A lone tyrosine stands out in this binding site, set in a loop near the N-terminus of CheW, a chemotaxis protein from Gammaproteobacteria. Elsewhere the site offers hydrophobic side chains and strands dotted with charged residues. Every structure and binding outcome here comes from computer prediction, and none has been measured at the bench.

The target sequence is: MDIQALAKDIPAEGEYSLEGIDFITSGKQYLTFLLGDEQYAVDILCVEEIRSWEQPTVIPNAPKYVKGVINMRGIIVPIIDLRLKFKVCDAIYNEFTVVIVLTVELDEHTRTIGFVVDAVSDVLNAEDNEIKKSPYFGGCVPQAYIDGLINVGTKVVTLLNVETLQLIEKHKVD

The starting binder, a 73-residue miniprotein, is: SLDAAEQMLPNIALRLYGKNRPFKFDSVEEVSENEHIYTFKSSDDKYIIIAILGRNDKGEWYIRDIRREERRQ

Structure prediction before any mutation:
Amino acid sequence: MDIQALAKDIPAEGEYSLEGIDFITSGKQYLTFLLGDEQYAVDILCVEEIRSWEQPTVIPNAPKYVKGVINMRGIIVPIIDLRLKFKVCDAIYNEFTVVIVLTVELDEHTRTIGFVVDAVSDVLNAEDNEIKKSPYFGGCVPQAYIDGLINVGTKVVTLLNVETLQLIEKHKVD
Amino acid sequence: SLDAAEQMLPNIALRLYGKNRPFKFDSVEEVSENEHIYTFKSSDDKYIIIAILGRNDKGEWYIRDIRREERRQ
């Protein structure tokens, strides 16, 4: 596929802005990603950026799912491998591995944490009535991390609770 | 597919960075048959959004990187 054909799929003219569009959309937006063959999602408003994997600075004596820290524009950001934390698939580190950087605003402070995943997939729009709460899902992900499930065609997307995710760095879990 | 992955880029970039800062498509570079780099510029010329699409061993296209960088004076 040539470069001209690729450019035709992205509008060359005009501006992209969310100001008017956000007020029309009634649901919330989620960034979907893969851990192995399973789809997960987080509130996209918490996503700061998506980065290719690079080996972080190792923290001595940290749990194996705490891969280390990186310096992101002067901010020290811990890097957590969700595949290892949730024990849902093998943790392979290659040029396709990505880190989703989340910034979560809490009452009087913010927390920025990077999460290693296998791939970023898409943006999902879902209203509250499309989110199924307290379902059975015999997987390894503890219930406290799960806000619900969203059915997309024949696939199920697990919505993760970002406030629970940001606590991983504060609590050492064996 | 590549077409599906490319159609996602403006949507994801818009959701991540489009608040308060309109942006325009600037360029695309085919680094290899397996890696394409897309650049968007904010309309105030203060930021560049860089997105990288990569193709894995199964031939599937994924977003490998999306970040915003400040332009330097």
């Amino acid at each position: 596929m040539d470069i001209q054909a690729l450019a035709k799929d992205i509008p060359a003219e005009g501006e992209y802005s969310l100001e008017g569009i956000d007020f029309i959309t009634s649901g919330k937006q989620y960034l979907t990603f893969l851990l192995g063959d399973e789809q997960y999602a987080v509130d996209i408003l918490c996503v700061e950026e998506i980065r290719s994997w690079e080996q972080p600075t190792v923290i001595p004596n940290a749990p194996k799912y705490v891969k280390g820290v990186i310096n992101m524009r002067g901010i020290i950001v811990p890097i957590i491998d969700l595949r290892l934390k949730f024990k849902v698939c093998d943790a392979i580190y290659n040029e396709f591995t990505v880190v989703i950087v989340l910034t979560v605003e809490l009452d009087e402070h913010t927390r920025t944490i990077g999460f290693v995943v296998d791939a970023v997939s898409d943006v999902l729009n879902a209203e509250d009535n499309e989110i199924k709460k307290s379902p059975y899902f015999g997987g390894c992900v503890p219930q406290a991390y799960i806000d619900g499930l969203i059915n997309v065609g024949t696939k199920v997307v697990t919505l993760l609770n970002v406030e629970t995710l940001q606590l991983i760095e504060k609590h050492k879990v064996d | 597919s590549l077409d599906a992955a490319e159609q996602m880029l403006p949507n994801i970039a818009l959701r991540l960075y489009g608040k308060n800062r309109p942006f325009k498509f600037d360029s695309v570079e085919e680094v290899s048959e397996n890696e394409h780099i897309y650049t968007f510029k904010s309309s105030d010329d203060k930021y560049i959004i860089i997105a990288i699409l990569g193709r894995n061993d199964k031939g599937e296209w994924y977003i490998r990187d999306i970040r915003r960088e400040e332009r330097r004076q």

Its helix lies against the target's Tyr16, Leu18 and Ile44, while its fourth strand pairs with the target strand around Ile50. Each design mutates the best binder so far, called the template.

Arg15Asp, in the binder's helix, is expected to reduce affinity, and the model cannot place the variant reliably. The arginine lies against the target's Leu18, Gln29 and Ile44 and forms a salt bridge with its Asp22. Aspartate probably fails on both fronts, being too short to cover that surface and bringing negative charge toward an acid.

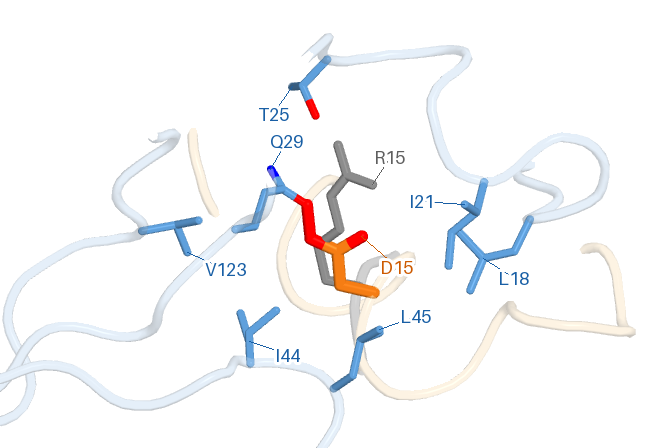
Arg15Asp near the target's Leu18, Gln29 and Ile44, with the old side chain gray, the new one orange and target residues blue. Dashes in these pictures mark polar contacts in a single prediction; the discussion ignores those that don't recur across predictions.

With Asp65Asn, in the fourth strand, predicted binding is unchanged. Aspartate rests against the target's Arg51, whereas asparagine only grazes Ile50, Arg51 and Ser52. The negative charge seems dispensable, even beside an arginine.

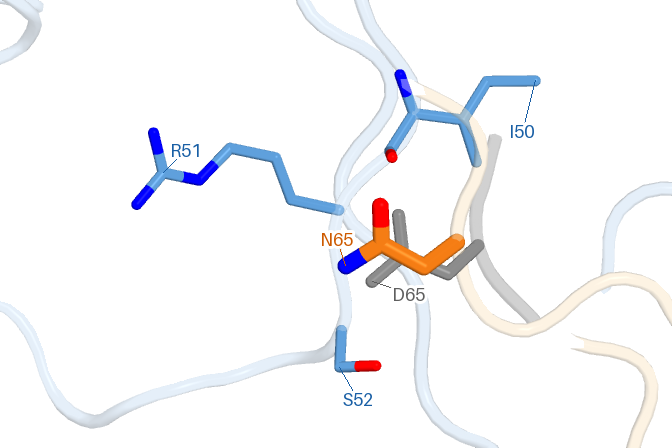
Asp65Asn beside the target's Ile50, Arg51 and Ser52.

Asn20Trp leaves predicted affinity about where it was. This loop asparagine just brushes the target's Glu19, and tryptophan finds no lasting partner. A large ring has little to offer without a surface to cover.

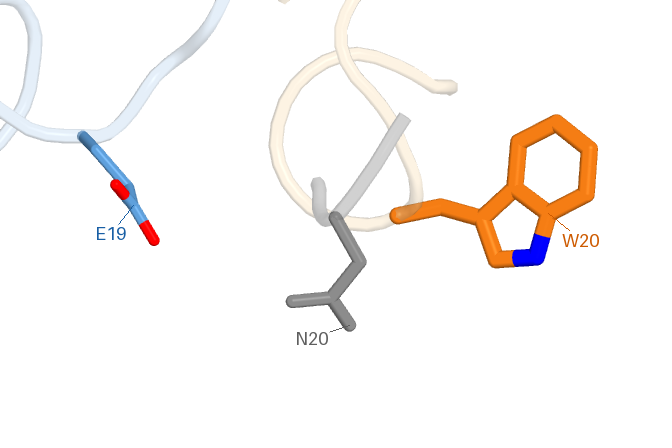
Asn20Trp near the target's Glu19.

Leu2Met and Ile63Tyr together make no real difference to predicted binding. Position 2, at the start of the helix, is peripheral with either residue. In the fourth strand, Ile63 skims the target's Val98 and Val120, while tyrosine settles against Val120 and Ser121 and forms a backbone hydrogen bond with Val120. The binder's Pro22 meanwhile loses the target's Ser17, and the new contacts bring no net gain.

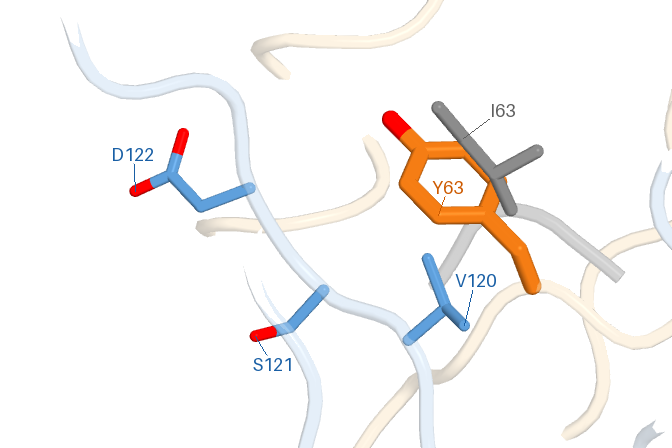
Ile63Tyr with the target's Val120, Ser121 and Asp122.

Predicted affinity decreases with Pro22Val plus Glu29Phe, and no dependable complex emerges. The loop proline sits against the target's Glu15 and Ser17, while Glu29, in the first strand, has no regular partner. The proline's rigidity may help shape the loop, but either mutation could be responsible.

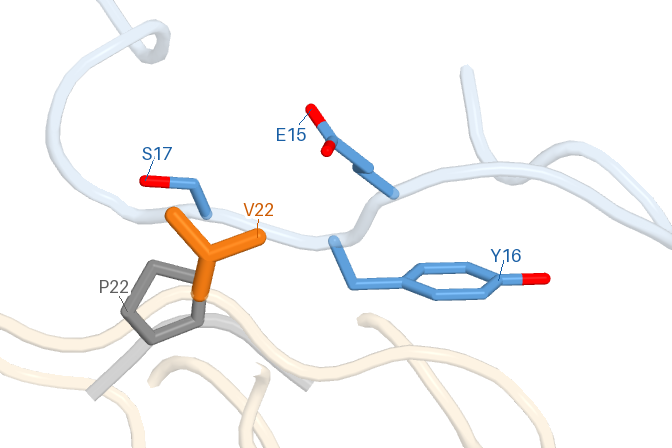
Pro22Val beside the target's Glu15, Tyr16 and Ser17.

Combining Arg21Ala with Arg67Lys leaves predicted binding essentially the same. The loop's Arg21 gives up a faint contact with the target's Tyr16, and lysine in the fourth strand does not keep Arg67's contact with Glu49. The binder's Leu14 picks up the target's Ile21, while Arg15 leaves Leu18. Neither replaced arginine appears essential.

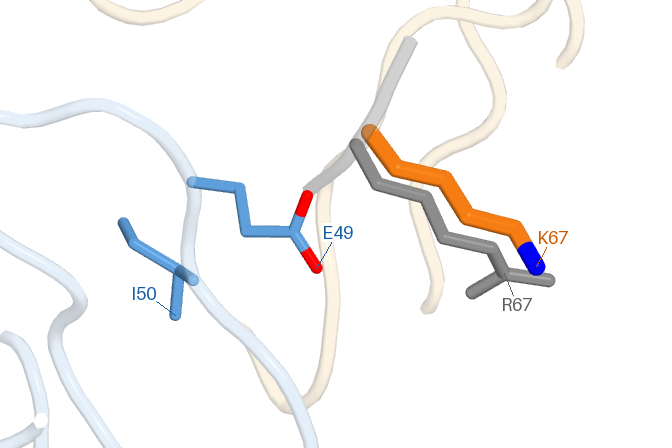
Arg67Lys near the target's Glu49 and Ile50.

Ile63Glu is predicted to weaken binding, leaving the binder's placement uncertain. Although isoleucine makes only light contact with the target's Val98 and Val120, those neighbors are hydrophobic. Since tyrosine is tolerated, the likely problem is the cost of burying a charge among them.

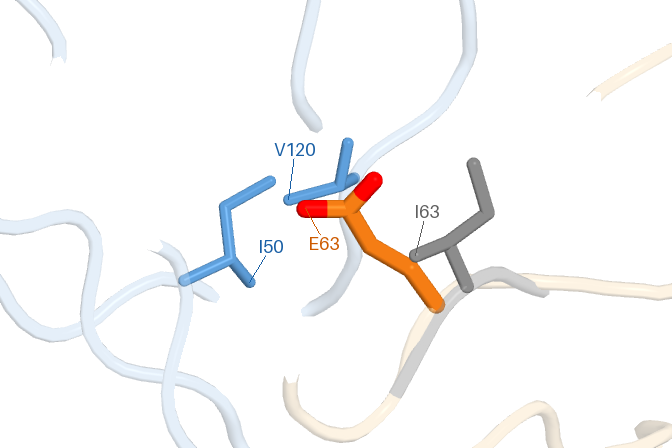
Ile63Glu overlaid on the template's pose, with the target's Ile50 and Val120.

For Leu2Ile with Phe23Leu, predicted affinity holds steady. Isoleucine reaches the target's Leu6. In the first strand, Leu23 keeps the backbone hydrogen bond to the target's Tyr16 but loses phenylalanine's side-chain contact with it. The binder's Ser43 and Arg67 also let go of the target's Glu15 and Glu49, respectively.

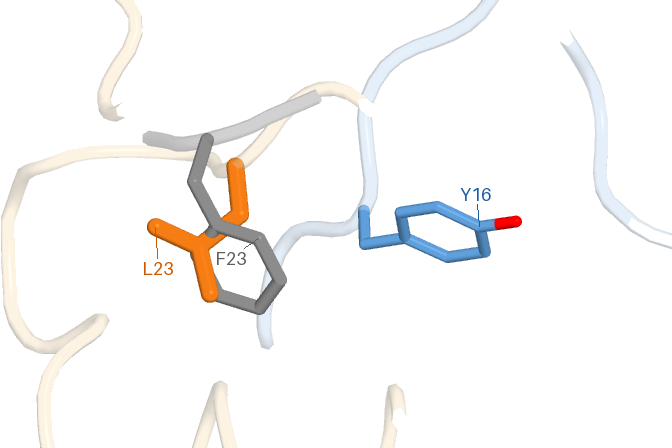
Phe23Leu beside the target's Tyr16.

Val28Asp and Glu30Lys, both in the first strand, have little joint effect on predicted affinity. Aspartate loosens valine's contact with the target's Ile3, and lysine drops glutamate's marginal contacts with Asp2 and Ile3. Elsewhere, the binder's Tyr62 trades the target's Ala119 for Glu95 and Phe96. A close grip on the target's N-terminus looks optional.

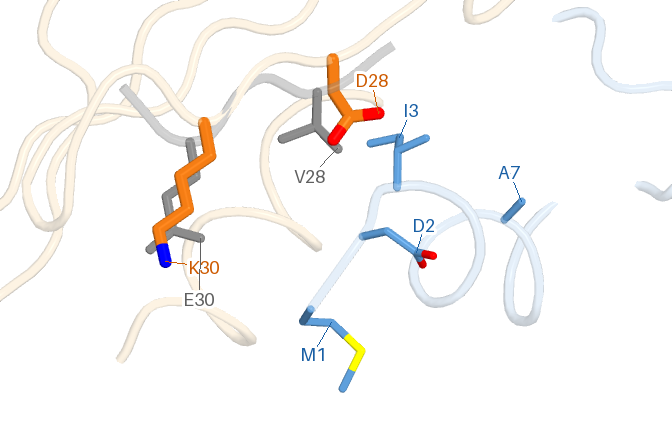
Val28Asp and Glu30Lys near the target's Met1, Asp2, Ile3 and Ala7.

Predicted affinity is lower with Arg64Asp, which yields no trustworthy pose. In the template, this fourth-strand arginine hydrogen-bonds through its backbone to the target's Ser52, lies along Glu95 and bonds to that residue's backbone. Aspartate lacks the reach and the side-chain donors, and Glu95 may also repel it.

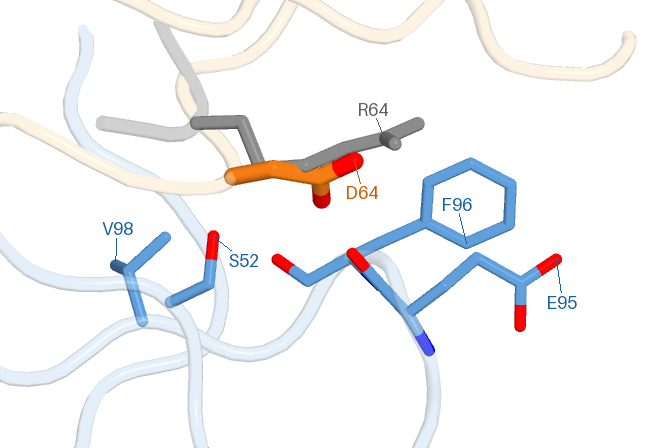
Arg64Asp overlaid on the template's pose, with the target's Ser52, Glu95, Phe96 and Val98.

Asn11Phe with Arg64Val is also expected to reduce affinity, and the binding mode is unresolved. Asn11, in the helix, only skirts the target's Val123. Valine suits a strand and carries no charge, but cannot reproduce arginine's reach to Glu95. That could explain the loss, though the phenylalanine may contribute.

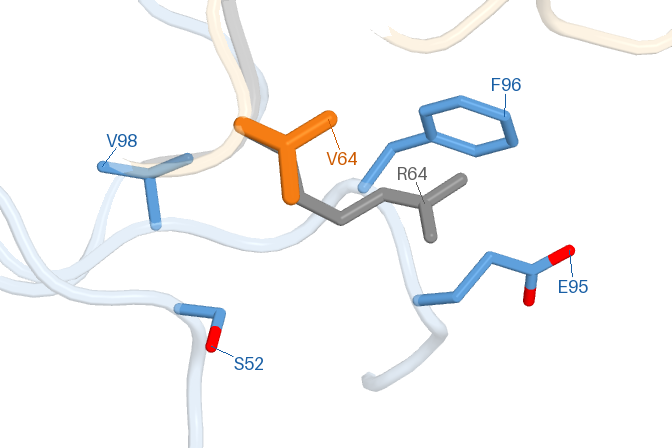
Arg64Val near the target's Ser52, Glu95, Phe96 and Val98.

With Phe23Leu alone, predicted binding is unchanged. Again the backbone bond to the target's Tyr16 survives, while the ring contact and the bond from the binder's Ser43 to Glu15 disappear. The aromatic side chain is evidently not required in this model.

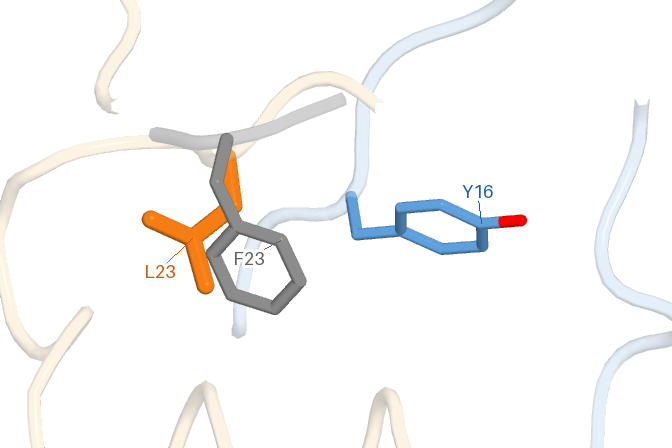
Phe23Leu as a single mutation, next to the target's Tyr16.

Pairing Arg15Glu with Glu30Leu is predicted to weaken binding, with no convincing placement on the target. Glutamate is longer than aspartate but still cannot form the salt bridge with the target's Asp22. Since Glu30 is hardly involved at the interface, charge reversal at position 15 is the likelier cause, though this design does not isolate it.

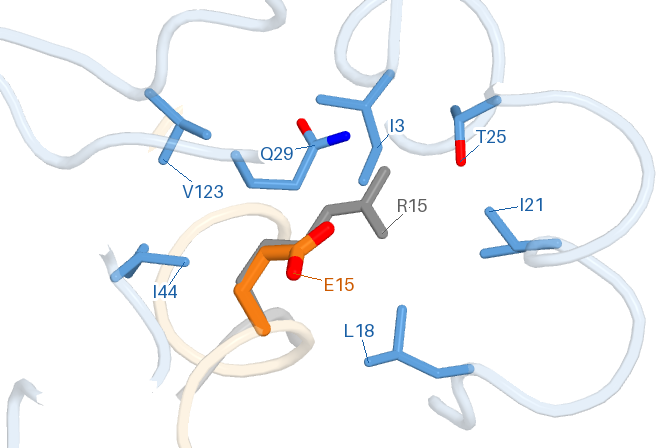
Arg15Glu among the target's Leu18, Ile21, Gln29 and Ile44.

Predicted binding is reduced by Lys19Arg together with Arg64Asp, and the pose is again unreliable. The loop lysine makes only glancing contact with the target's Leu18. Arg64Asp is harmful by itself, so all this shows of arginine at position 19 is that it offers no rescue.

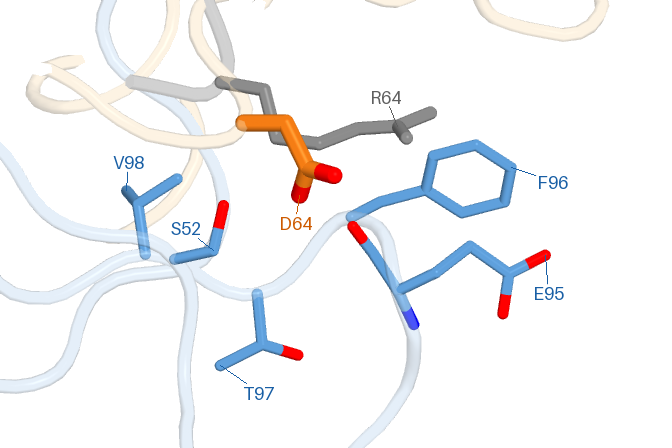
Arg64Asp overlaid on the template's pose, near the target's Ser52, Glu95, Phe96 and Thr97.

Phe40Pro, in the second strand, leaves predicted affinity roughly level. Proline loses phenylalanine's contact with the target's Tyr16, and as the binder shifts, its Pro10 and Leu14 leave that tyrosine too. The binder's Tyr62 gains the target's Phe96, and its Arg68 forms a salt bridge with Glu48 while nearing the like-charged Arg73. These exchanges may balance, though proline is usually a risky choice in a strand.

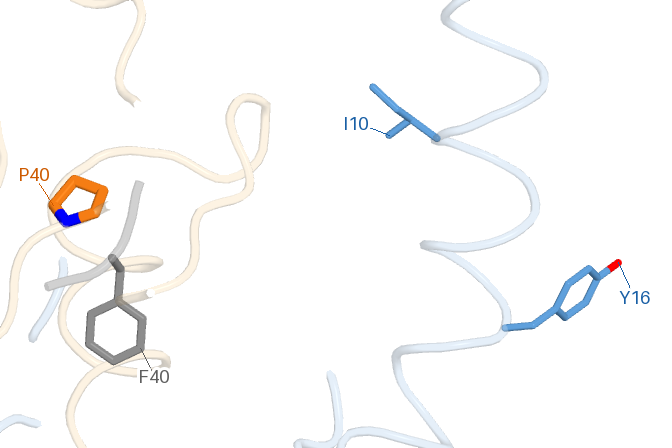
Phe40Pro near the target's Ile10 and Tyr16.

Predicted affinity increases with Asp65Leu. Like aspartate, leucine lies against the target's Arg51, but the binder repositions. Its Leu16 gains the target's Ile50 and its Asn56 hydrogen-bonds to Glu95, while its Met8, Leu14 and Arg15 lose Asp122, Ser17 and Leu18, respectively. Asparagine here has no effect, so removing the charge is probably not enough; leucine may better suit the hydrocarbon stem of Arg51. This design becomes the template.

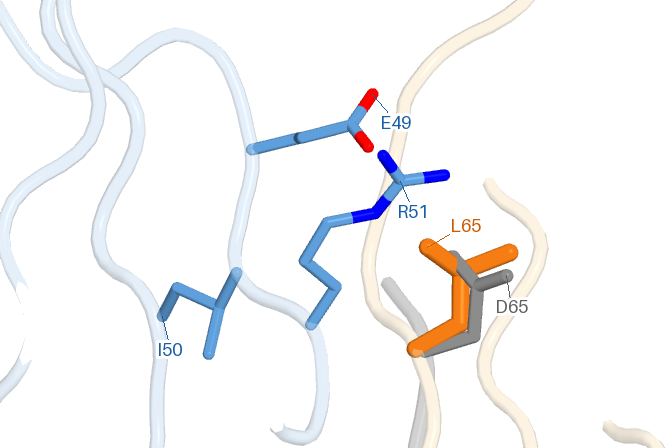
Asp65Leu with the target's Glu49, Ile50 and Arg51, the previous binder overlaid on the new pose.

Adding Met8Arg and Lys19His to that template makes predicted affinity much higher. Met8, in the helix, scarcely meets the target's Ser121. Arginine hydrogen-bonds to the backbones of the target's Ala7, Val120 and Ser121 and lies against its Lys8 and Tyr16, plausibly tying separate segments together. In the loop, lysine only brushes the target's Phe23, whereas histidine nestles against Ile44 and Leu45, a hydrophobic patch that may suit a ring.

The binder moves again. Its Gln7 reaches the target's Leu18 and its Asn11 engages Tyr16 and the Ser17 backbone, while its Leu16 and Ile66 lose side-chain contact with Ile50. Neither mutation is tested alone, so the credit belongs to the pair, and both are kept.

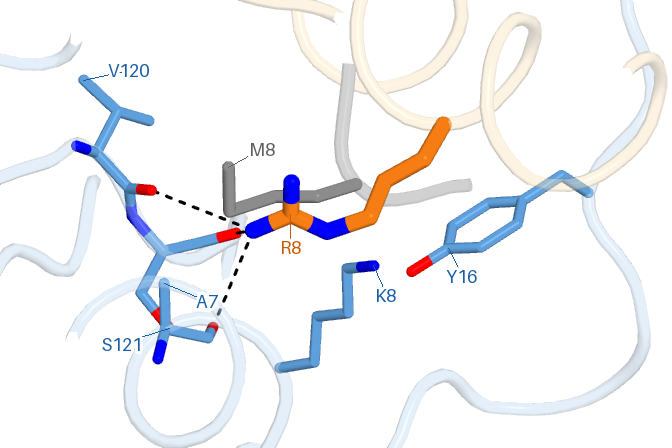
Met8Arg with the target's Ala7, Lys8, Tyr16, Val120 and Ser121.

The best design carries Met8Arg, Lys19His and Asp65Leu. It has a confidently modelled interface and is predicted to bind far more strongly than the starting binder.

Its sequence is: SLDAAEQRLPNIALRLYGHNRPFKFDSVEEVSENEHIYTFKSSDDKYIIIAILGRNDKGEWYIRLIRREERRQ

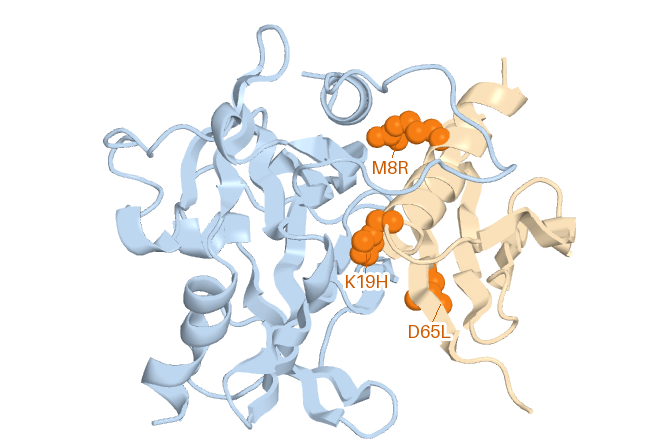
The final complex, with the target pale blue, the binder pale orange and the mutated side chains as orange spheres.

For this target, the predictions favor a helix with long, positively charged hydrogen-bond donors. Arg8 reaches the target's backbone, and Arg15, whose partner in the final pose is Asp122 rather than Asp22, keeps a salt bridge. Nearby, the binder's Leu16 and His19 cover the hydrophobic surface around the target's Ile44, while its Phe25, Tyr38 and Phe40 gather around Leu18.

They also favor a fourth strand that pairs with the backbone of the target's Ile50 and Ser52. It should carry an uncharged, largely hydrophobic residue at position 63 and leucine at 65 against the target's Arg51. Arginine is the safest choice at 64, although only its backbone bond persists in the final pose. The clearest things to avoid are acidic side chains at binder positions 15, 63 and 64, and extra bulk at a loosely engaged position such as 20 brings no predicted benefit.